# A nanobody against a formamidopyrimidine-DNA glycosylase domain

This site asks a binder to handle several kinds of chemistry at once. Charged side chains lie beside hydrophobic ones, and exposed backbone groups need polar partners, so a binder has to cover the greasy surface without stranding a charge or a hydrogen-bonding group. The target is a formamidopyrimidine-DNA glycosylase catalytic domain-containing protein from Actinomycetes, and the binder is a 114-residue nanobody. All structures and binding effects here are inferred by computation, not observed.

Target sequence: MAELQSTREILSILERTVGESIQQVQILGINSLKSVSPSPQDLAGSTITNVTASARVVRIDLDRFFATIDLQRTGRLIWRETAEPAQIGHSSLPTVRVLLGSGSAVDFAEPAKTKRISVVLGVS

Starting nanobody: QVQLVESGGGLVQAEGSLRLSCLVSGDIFSTSSLGWYRQAPGKQREFVARILADGDTAYADSVRGRFTISKDNSKKTLYLQMGSLQPEDTAVYYCRLYSLERYWGQGTQVTVSS

In silico complex, binder last:
């Protein structure tokens, strides 16, 4: 599976987010969010304080919250230096976008229309 | 197996300076991003600064302009130069290597007296 990102590659993208604030968390996969509270909107304004990854599961720690994101089989991270608005109907829509206050973003993307990436949000 | 050893803490007067060191055992140092965290009594551990493998840095607002994070790949050592220290900087300081499992050692105590 030459297309899979290694854990090292995943972390190299996530590490860029440490110390940044979240402007918005967009969960665009209709069944991707597996938790109820906090909501994605509650994370806005929080600072990313730590990141970890093990195999295909990543964890992003915030001031008072965390996000656990399982990339499943085909999920991958994409760094966007300058995030352009997501456009409905484009095949390049991410499953999850973490938009940063700087205007950069981390996209969690998968190639199929059926989105299998899962997100759990929680209170630390 | 990777180990982190923090040192350089101590007692210092307000407006003073200290340099913390974190020695990392293992050959993944130069390709890893690293950070400093601190925990004051009765408070949660908080982010202080981080340096990416490529040298890019970020700081918590409370320390920006006063603290400088740096590293020396040949010595496998991460540094935190702390200037203009204030009593609220009193804490145990920990280093972290982001690439693998969480590692929290004993840390190094910094105490800033007024």
């Amino acid at each position: 599976m030459a297309e899979l990102q290694s854990t090292r590659e995943i972390l190299s993208i996530l590490e860029r987010t440490v110390g940044e604030s979240i402007q918005q968390v967009q969960i665009l996969g209709i069944n991707s969010l597996k938790s109820v509270s906090p909501s994605p909107q509650d994370l806005a304004g929080s600072t990313i304080t730590n990141v970890t990854a093990s195999a295909r599961v990543v964890r992003i720690d915030l001031d008072r919250f965390f996000a656990t994101i399982d990339l499943q089989r085909t999920g991958r991270l994409i760094w966007r230096e300058t995030a352009e608005p997501a456009q409905i109907g484009h095949s390049s829509l991410p499953t999850v976008r973490v938009l940063l206050g700087s205007g950069s973003a981390v996209d969690f993307a998968e190639p199929a229309k059926t989105k299998r990436i899962s997100v759990v949000l929680g209170v630390s | 197996q990777v180990q982190l050893v923090e040192s350089g803490g101590g007692l210092v007067q307000a407006e003073g300076s200290l340099r913390l060191s974190c020695l990392v055992s293992g050959d993944i140092f130069s390709t890893s991003s690293l950070g400093w965290y601190r925990q004051a009594p009765g408070k949660q551990r908080e982010f202080v600064a981080r340096i990416l493998a490529d040298g890019d840095t970020a700081y918590a607002d409370s320390v920006r302009g006063r603290f400088t994070i740096s590293k020396d790949n040949s010595k496998k050592t991460l540094y935190l130069q702390m200037g203009s220290l204030q009593p609220e900087d009193t804490a145990v300081y920990y280093c972290r290597l982001y690439s693998l499992e969480r590692y929290w050692g004993q840390g190094t105590q910094v105490t800033v007296s007024s």

Numbering is sequential along each chain, with no antibody scheme. The site spans a target helix bearing Leu11, Glu15 and Arg16, the turn at Val18 and Gly19, and a strand around Thr49 and Asn50. The nanobody meets it with all three CDRs and with framework residues Tyr37 and Phe47. Each variant is built on the best design so far and compared with it.

## CDR3 and CDR1

What Y98H produces is weaker predicted binding. Tyr98 in CDR3 rests against the target's Glu15, whereas histidine only grazes Glu15, Val18 and Asn50. The smaller, more polar ring probably covers this patch less well. The binder's Arg102 also ends up near the target's Arg59, a potential repulsion. Tyrosine stays.

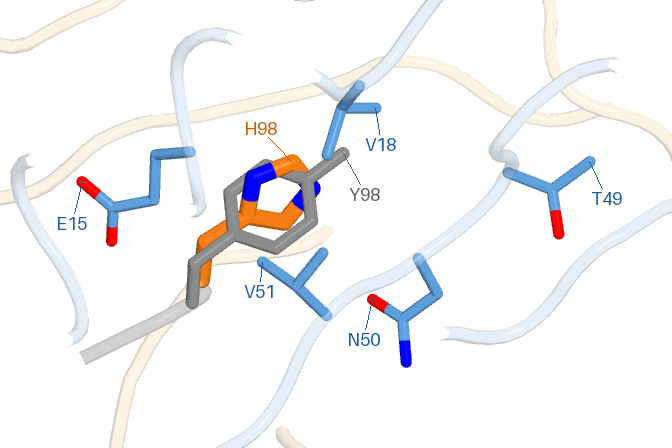
Y98H beside target Glu15, Val18 and Asn50, with the old side chain gray, the new one orange and target residues blue, as in all close-ups. Throughout, dashed lines are the polar contacts of just the one model drawn; the text follows the consensus of the predictions, so the two can differ.

The L34M variant is expected to bind about as well as the best design so far. Neither leucine nor methionine at this CDR1 position keeps a steady contact with the target, which fits an uneventful exchange of hydrophobic side chains. It is not carried forward.

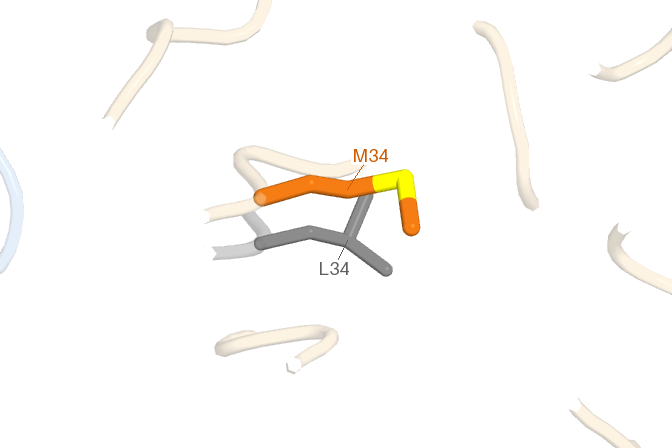
L34M, with no target residue near enough to be drawn.

S99H probably makes little difference to binding. Ser99 in CDR3 brushes the target's Leu11 and Glu15, and histidine brushes only Leu11. There seems to be room for a ring here but little for it to do, so serine remains.

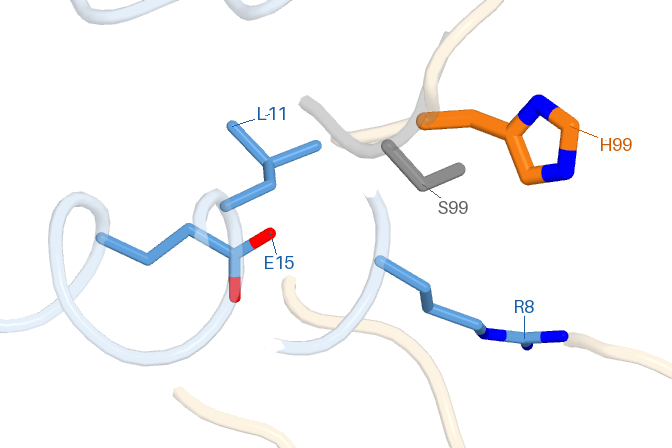
S99H near target Arg8, Leu11 and Glu15.

With S33T and S99G together, predicted affinity increases. Thr33 in CDR1 hydrogen-bonds to the target's Glu15 and lies against it, as serine does, while Gly99 retains the faint contact with Leu11 and Glu15. These unchanged contacts neither explain the gain nor assign it to one mutation. Both are kept.

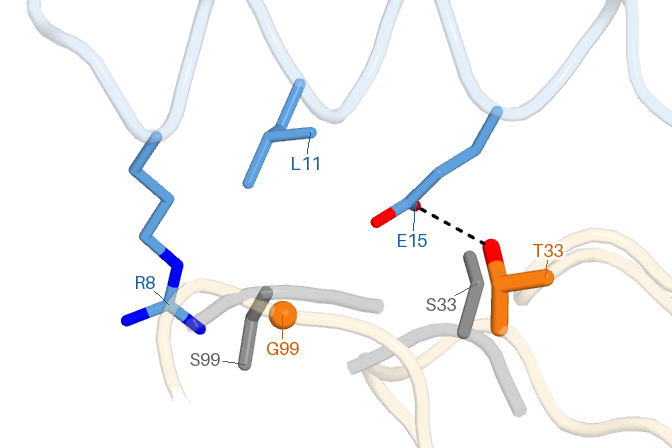
S33T and S99G with target Arg8, Leu11 and Glu15.

Grafting R102Q onto that design improves its modelled grip. Arg102 in CDR3 has no steady partner, and glutamine just reaches the target's Thr52. The binder's Leu100 loses its contact with Leu11, so added packing is an unlikely explanation. Removing a positive charge that can stray toward the target's Arg59 may be what helps. Gln102 is carried forward.

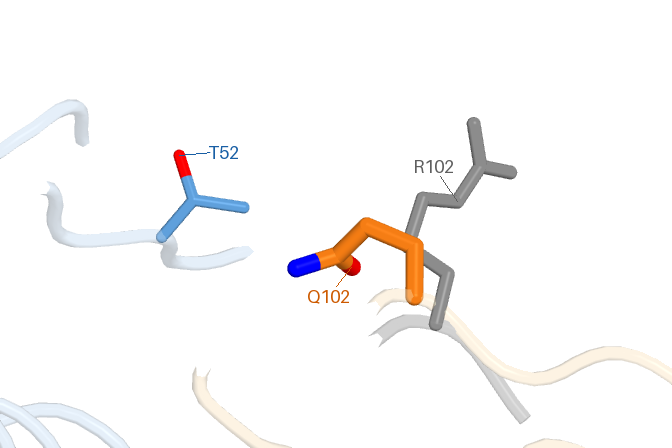
R102Q beside target Thr52.

## CDR2 and its partners along the helix and turn

What Y59F and G99K produce is much weaker predicted binding. Position 59 in CDR2 skims the target's Gly19 with either ring. Lys99, however, replaces glycine's light contacts with a positive charge close to the target's Arg8, and the binder's Tyr98 loses the contact it now has with Val18. Repulsion is a plausible cause, though the lysine is not tested alone. Both are dropped.

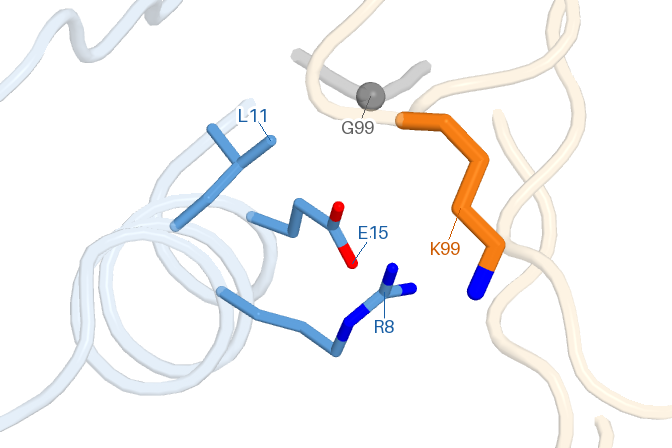
G99K near target Arg8, Leu11 and Glu15.

The variant with D56F and G99D is predicted to bind far less avidly. Asp56 in CDR2 has no steady target contact and Gly99 only slight ones, yet the complex can no longer be modelled reliably. Asp99 might repel the target's Glu15, and Phe56 removes a negative charge near Arg16, but both explanations are conjecture. Neither mutation is kept.

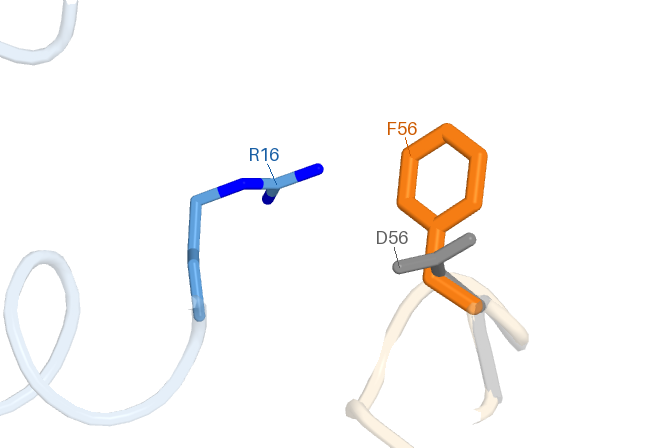
D56F near target Arg16, with the variant laid onto the earlier design's pose.

R50Q with Y59L probably impairs binding severely. Arg50 in CDR2 hydrogen-bonds to the backbone of the target's Arg16 and Val18 and leans on Val18, while Tyr59 merely skims Gly19. The variant has no dependable placement and is set aside. Glutamine is shorter and uncharged, so it may fail to reach the backbone carbonyls as arginine does.

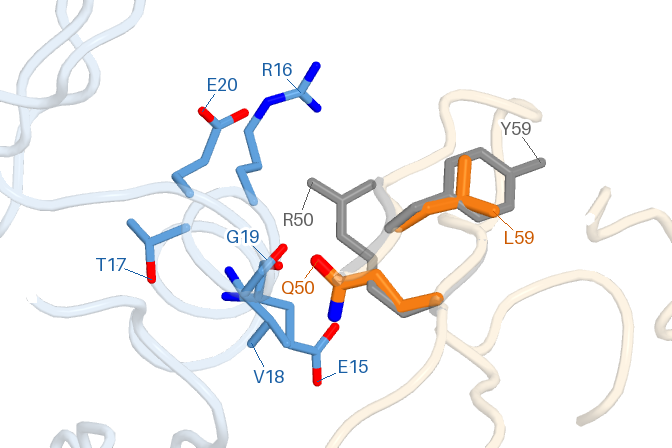
R50Q and Y59L near target Arg16, Val18 and Gly19, with the variant laid onto the earlier design's pose.

With T33F and R50F, predicted affinity falls sharply, and the pair is discarded. No convincing complex emerges. Phenylalanine can supply neither Thr33's hydrogen bond to the target's Glu15 nor Arg50's bonds to the backbone. The rings may also crowd the interface, and either mutation could be responsible.

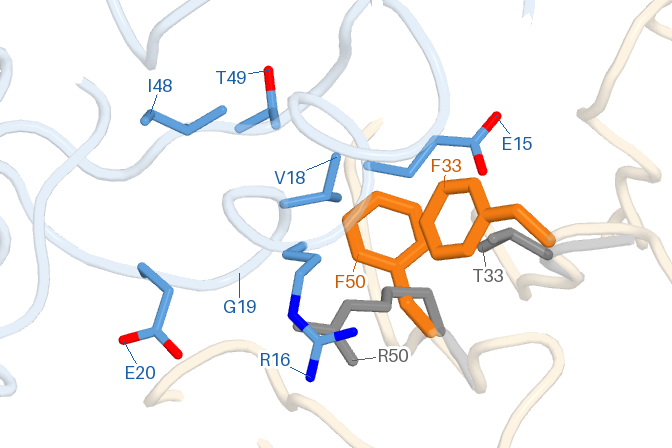
T33F and R50F near target Glu15, Arg16 and Val18, laid onto the earlier design's pose.

Grafting R50D and Y98L onto the best design so far greatly loosens its modelled grip. Aspartate puts a short, negative side chain where arginine donates hydrogen bonds to the target backbone, and leucine removes the ring that covers the target's Glu15 and Val18. Both changes look costly, but the binding geometry is too uncertain to separate them. Neither is retained.

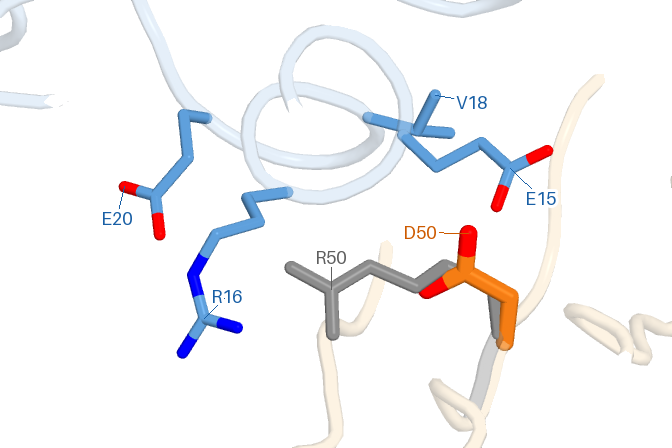
R50D near target Glu15, Arg16, Val18 and Glu20, laid onto the earlier design's pose.

## The surface around target Glu15, Val18 and Asn50

What L52V and Y98N produce is weaker predicted binding. In CDR2, Leu52 lies against the target's Arg16, whereas valine lies against Glu15. Asn98 trades tyrosine's packing for hydrogen bonds to Glu15 and the Val51 backbone. The binder's Arg50 gains contacts with the Glu15 backbone and Arg16, and its Asp56 forms a salt bridge with Arg16, while Ala58 leaves Gly19. The new polar contacts apparently do not repay the lost packing, perhaps because those groups are already well served by water. The pair is dropped.

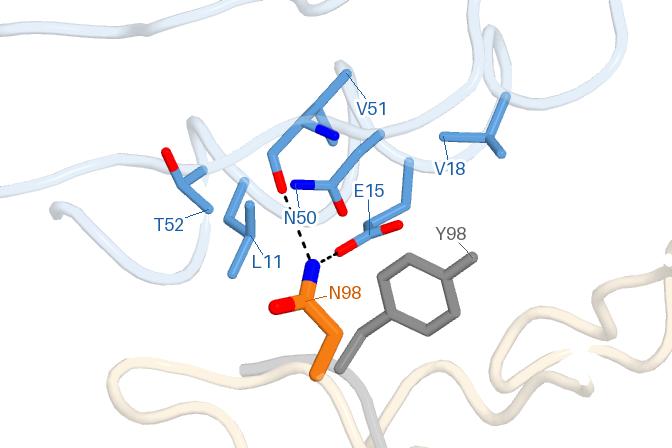
Y98N among target Glu15, Val18, Asn50 and Val51.

The variant with Y98F and G99S is predicted to bind more avidly than the best design so far. Phe98 covers the target's Glu15 and Val18 just as tyrosine does, with no hydroxyl to accommodate. The restored Ser99 brushes Arg8 as well as Leu11 and Glu15, and the binder's Leu100 regains its contact with Leu11. Better hydrophobic packing may explain the gain, though neither mutation is isolated. Both are carried forward.

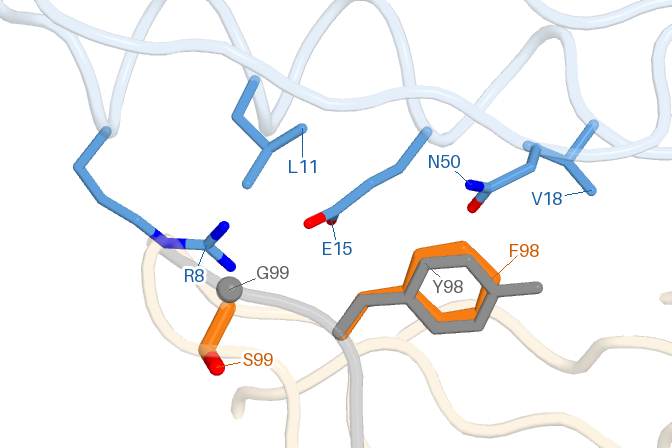
Y98F and G99S with target Arg8, Leu11, Glu15 and Val18.

R96D probably impairs binding severely. Arg96, at the base of CDR3, hydrogen-bonds to the target's Asn50, and with aspartate the model cannot settle on a complex. This lone mutation shows that the position matters, though it changes reach, charge and hydrogen-bond donation all at once. Arginine stays.

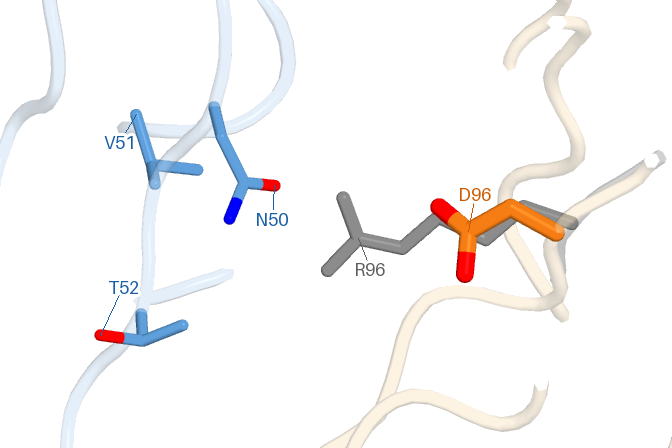
R96D beside target Asn50, Val51 and Thr52.

With R50Q and F98Y, predicted affinity drops steeply. The model no longer places the nanobody with any certainty, and the pair is rejected. Tyr98 covers the target's Glu15 and Val18 in earlier, well-defined complexes, so suspicion falls mainly on losing Arg50 and its hold on the target backbone.

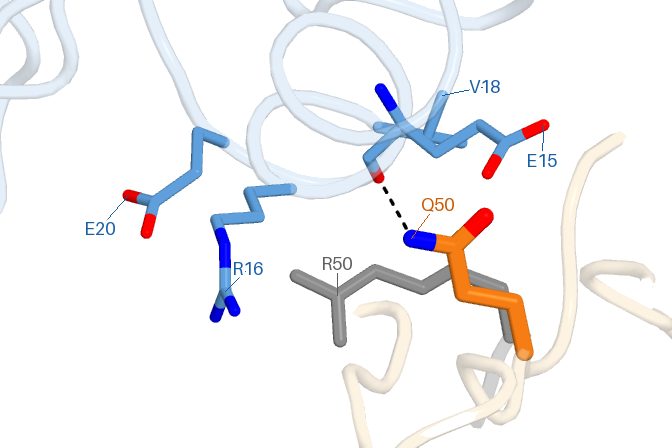
R50Q near target Glu15, Arg16, Val18 and Glu20.

## The flanks of the site and the polar contacts between them

Grafting I28G and A58V onto the best design so far greatly loosens its modelled grip. Ile28 in CDR1 has no steady target contact, while Ala58 in CDR2 sits against the target's Gly19. Valine may be too bulky for that close approach, or glycine may unsettle CDR1. With no trustworthy arrangement to inspect, the cause stays open. Both are dropped.

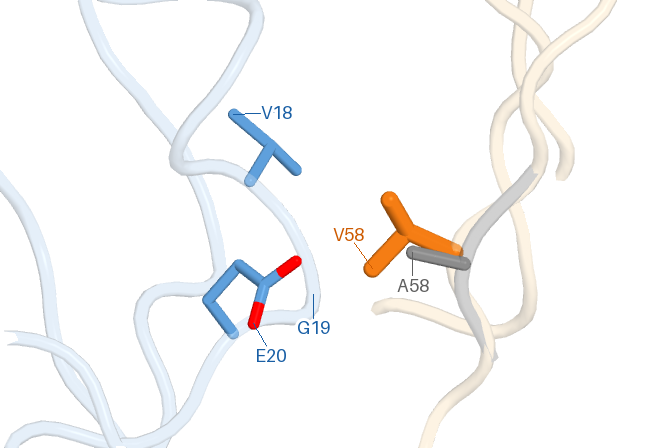
A58V near target Val18, Gly19 and Glu20, laid onto the earlier design's pose.

What T33A and F98T produce is much weaker predicted binding. Ala33 still touches the target's Glu15 but cannot hydrogen-bond to it, and Thr98 contacts Leu11 instead of covering Glu15 and Val18. The binder's Ala58 and Leu100 also lose their contacts with Gly19 and Leu11, respectively. A new salt bridge from its Asp56 to Arg16 evidently does not compensate, and neither mutation is kept.

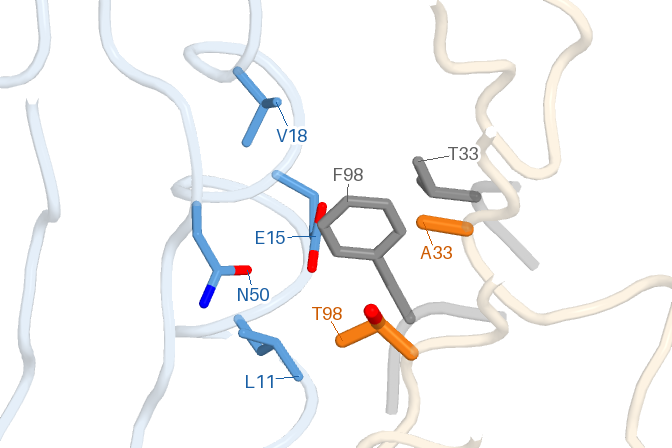
T33A and F98T with target Leu11, Glu15 and Val18.

The variant with T33K and R96E is expected to bind far less avidly. It replaces the hydrogen-bond partners of both Glu15 and Asn50 on the target, and yields no credible complex. Lysine could in principle pair with Glu15, but may be too long for a spot that threonine fits. Glu96 repeats the charge reversal of R96D, which might suffice to explain the loss. Both are discarded.

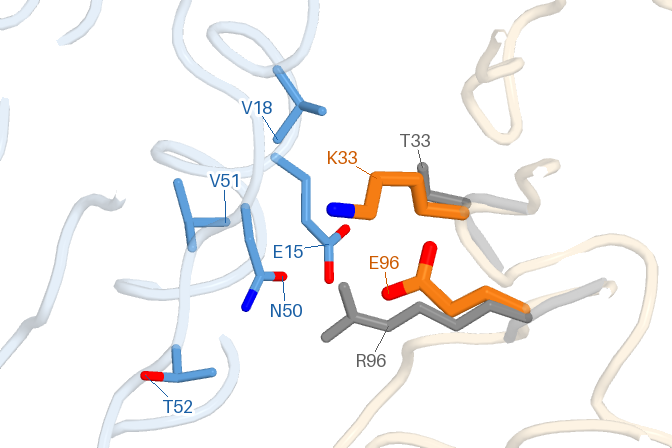
T33K and R96E near target Glu15, Val18 and Asn50, laid onto the earlier design's pose.

Y59L with L100V probably makes little difference to binding. Leu59 skims the target's Gly19 as tyrosine does. Leu100 in CDR3 lies across Thr7, Arg8 and Leu11, while the shorter valine keeps only Thr7, a loss perhaps offset by a new hydrogen bond from the binder's Phe98 backbone to Arg8. The pair is not adopted. Its tolerance does suggest that R50Q causes the loss seen when it accompanies Y59L.

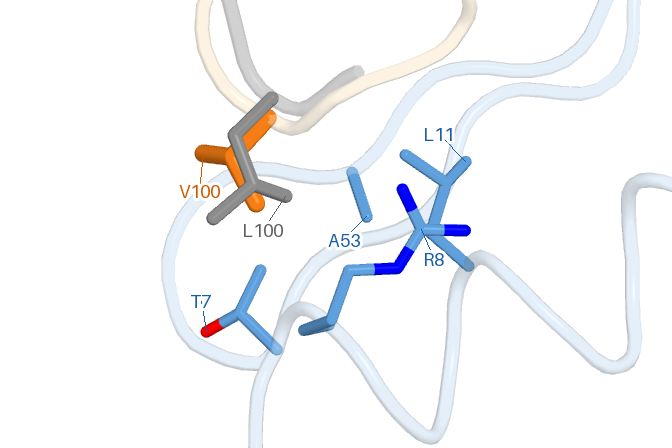
L100V beside target Thr7, Arg8, Leu11 and Ala53.

## The resulting design

The best design overall carries S33T, Y98F and R102Q, with position 99 back at serine. It is predicted to bind far better than the starting nanobody, and its interface is modelled with confidence.

Final nanobody: QVQLVESGGGLVQAEGSLRLSCLVSGDIFSTSTLGWYRQAPGKQREFVARILADGDTAYADSVRGRFTISKDNSKKTLYLQMGSLQPEDTAVYYCRLFSLEQYWGQGTQVTVSS

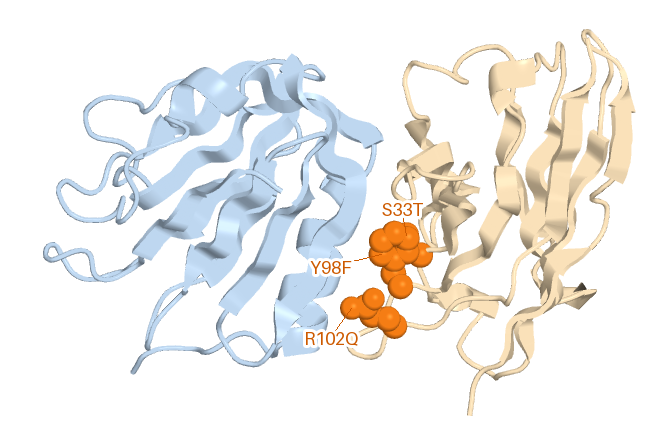
The whole final complex, with the target pale blue, the binder pale orange and the side chains that differ from the start as orange spheres.

## What this target wants from a binder

The predictions favor long, positive hydrogen-bond donors at binder positions 50 and 96. Arg50 holds the backbone of the target's Arg16 and Val18, Arg96 reaches Asn50, and every variant replacing either fares far worse, although only position 96 is tested alone. They also favor a small hydroxyl-bearing residue at 33 for the target's Glu15, and a phenylalanine or tyrosine ring at 98 over Glu15 and Val18.

Around this center, the binder's Phe47 covers the target's Val18, Gly19 and Thr49, Tyr37 bonds to the Thr49 backbone, and Asp54 pairs with Arg16, though none of these is varied. The binder's Leu52, Ala58 and Leu100 add close packing, while positions 34, 59 and 100 appear to tolerate some hydrophobic substitution.

Neutral glutamine is favored over arginine at binder position 102. The predictions argue against trading the ring at 98 for a smaller polar group, even one that adds hydrogen bonds. More tentatively, since the evidence comes from paired mutations, they discourage either charge at 99 and extra bulk at 33 or 58.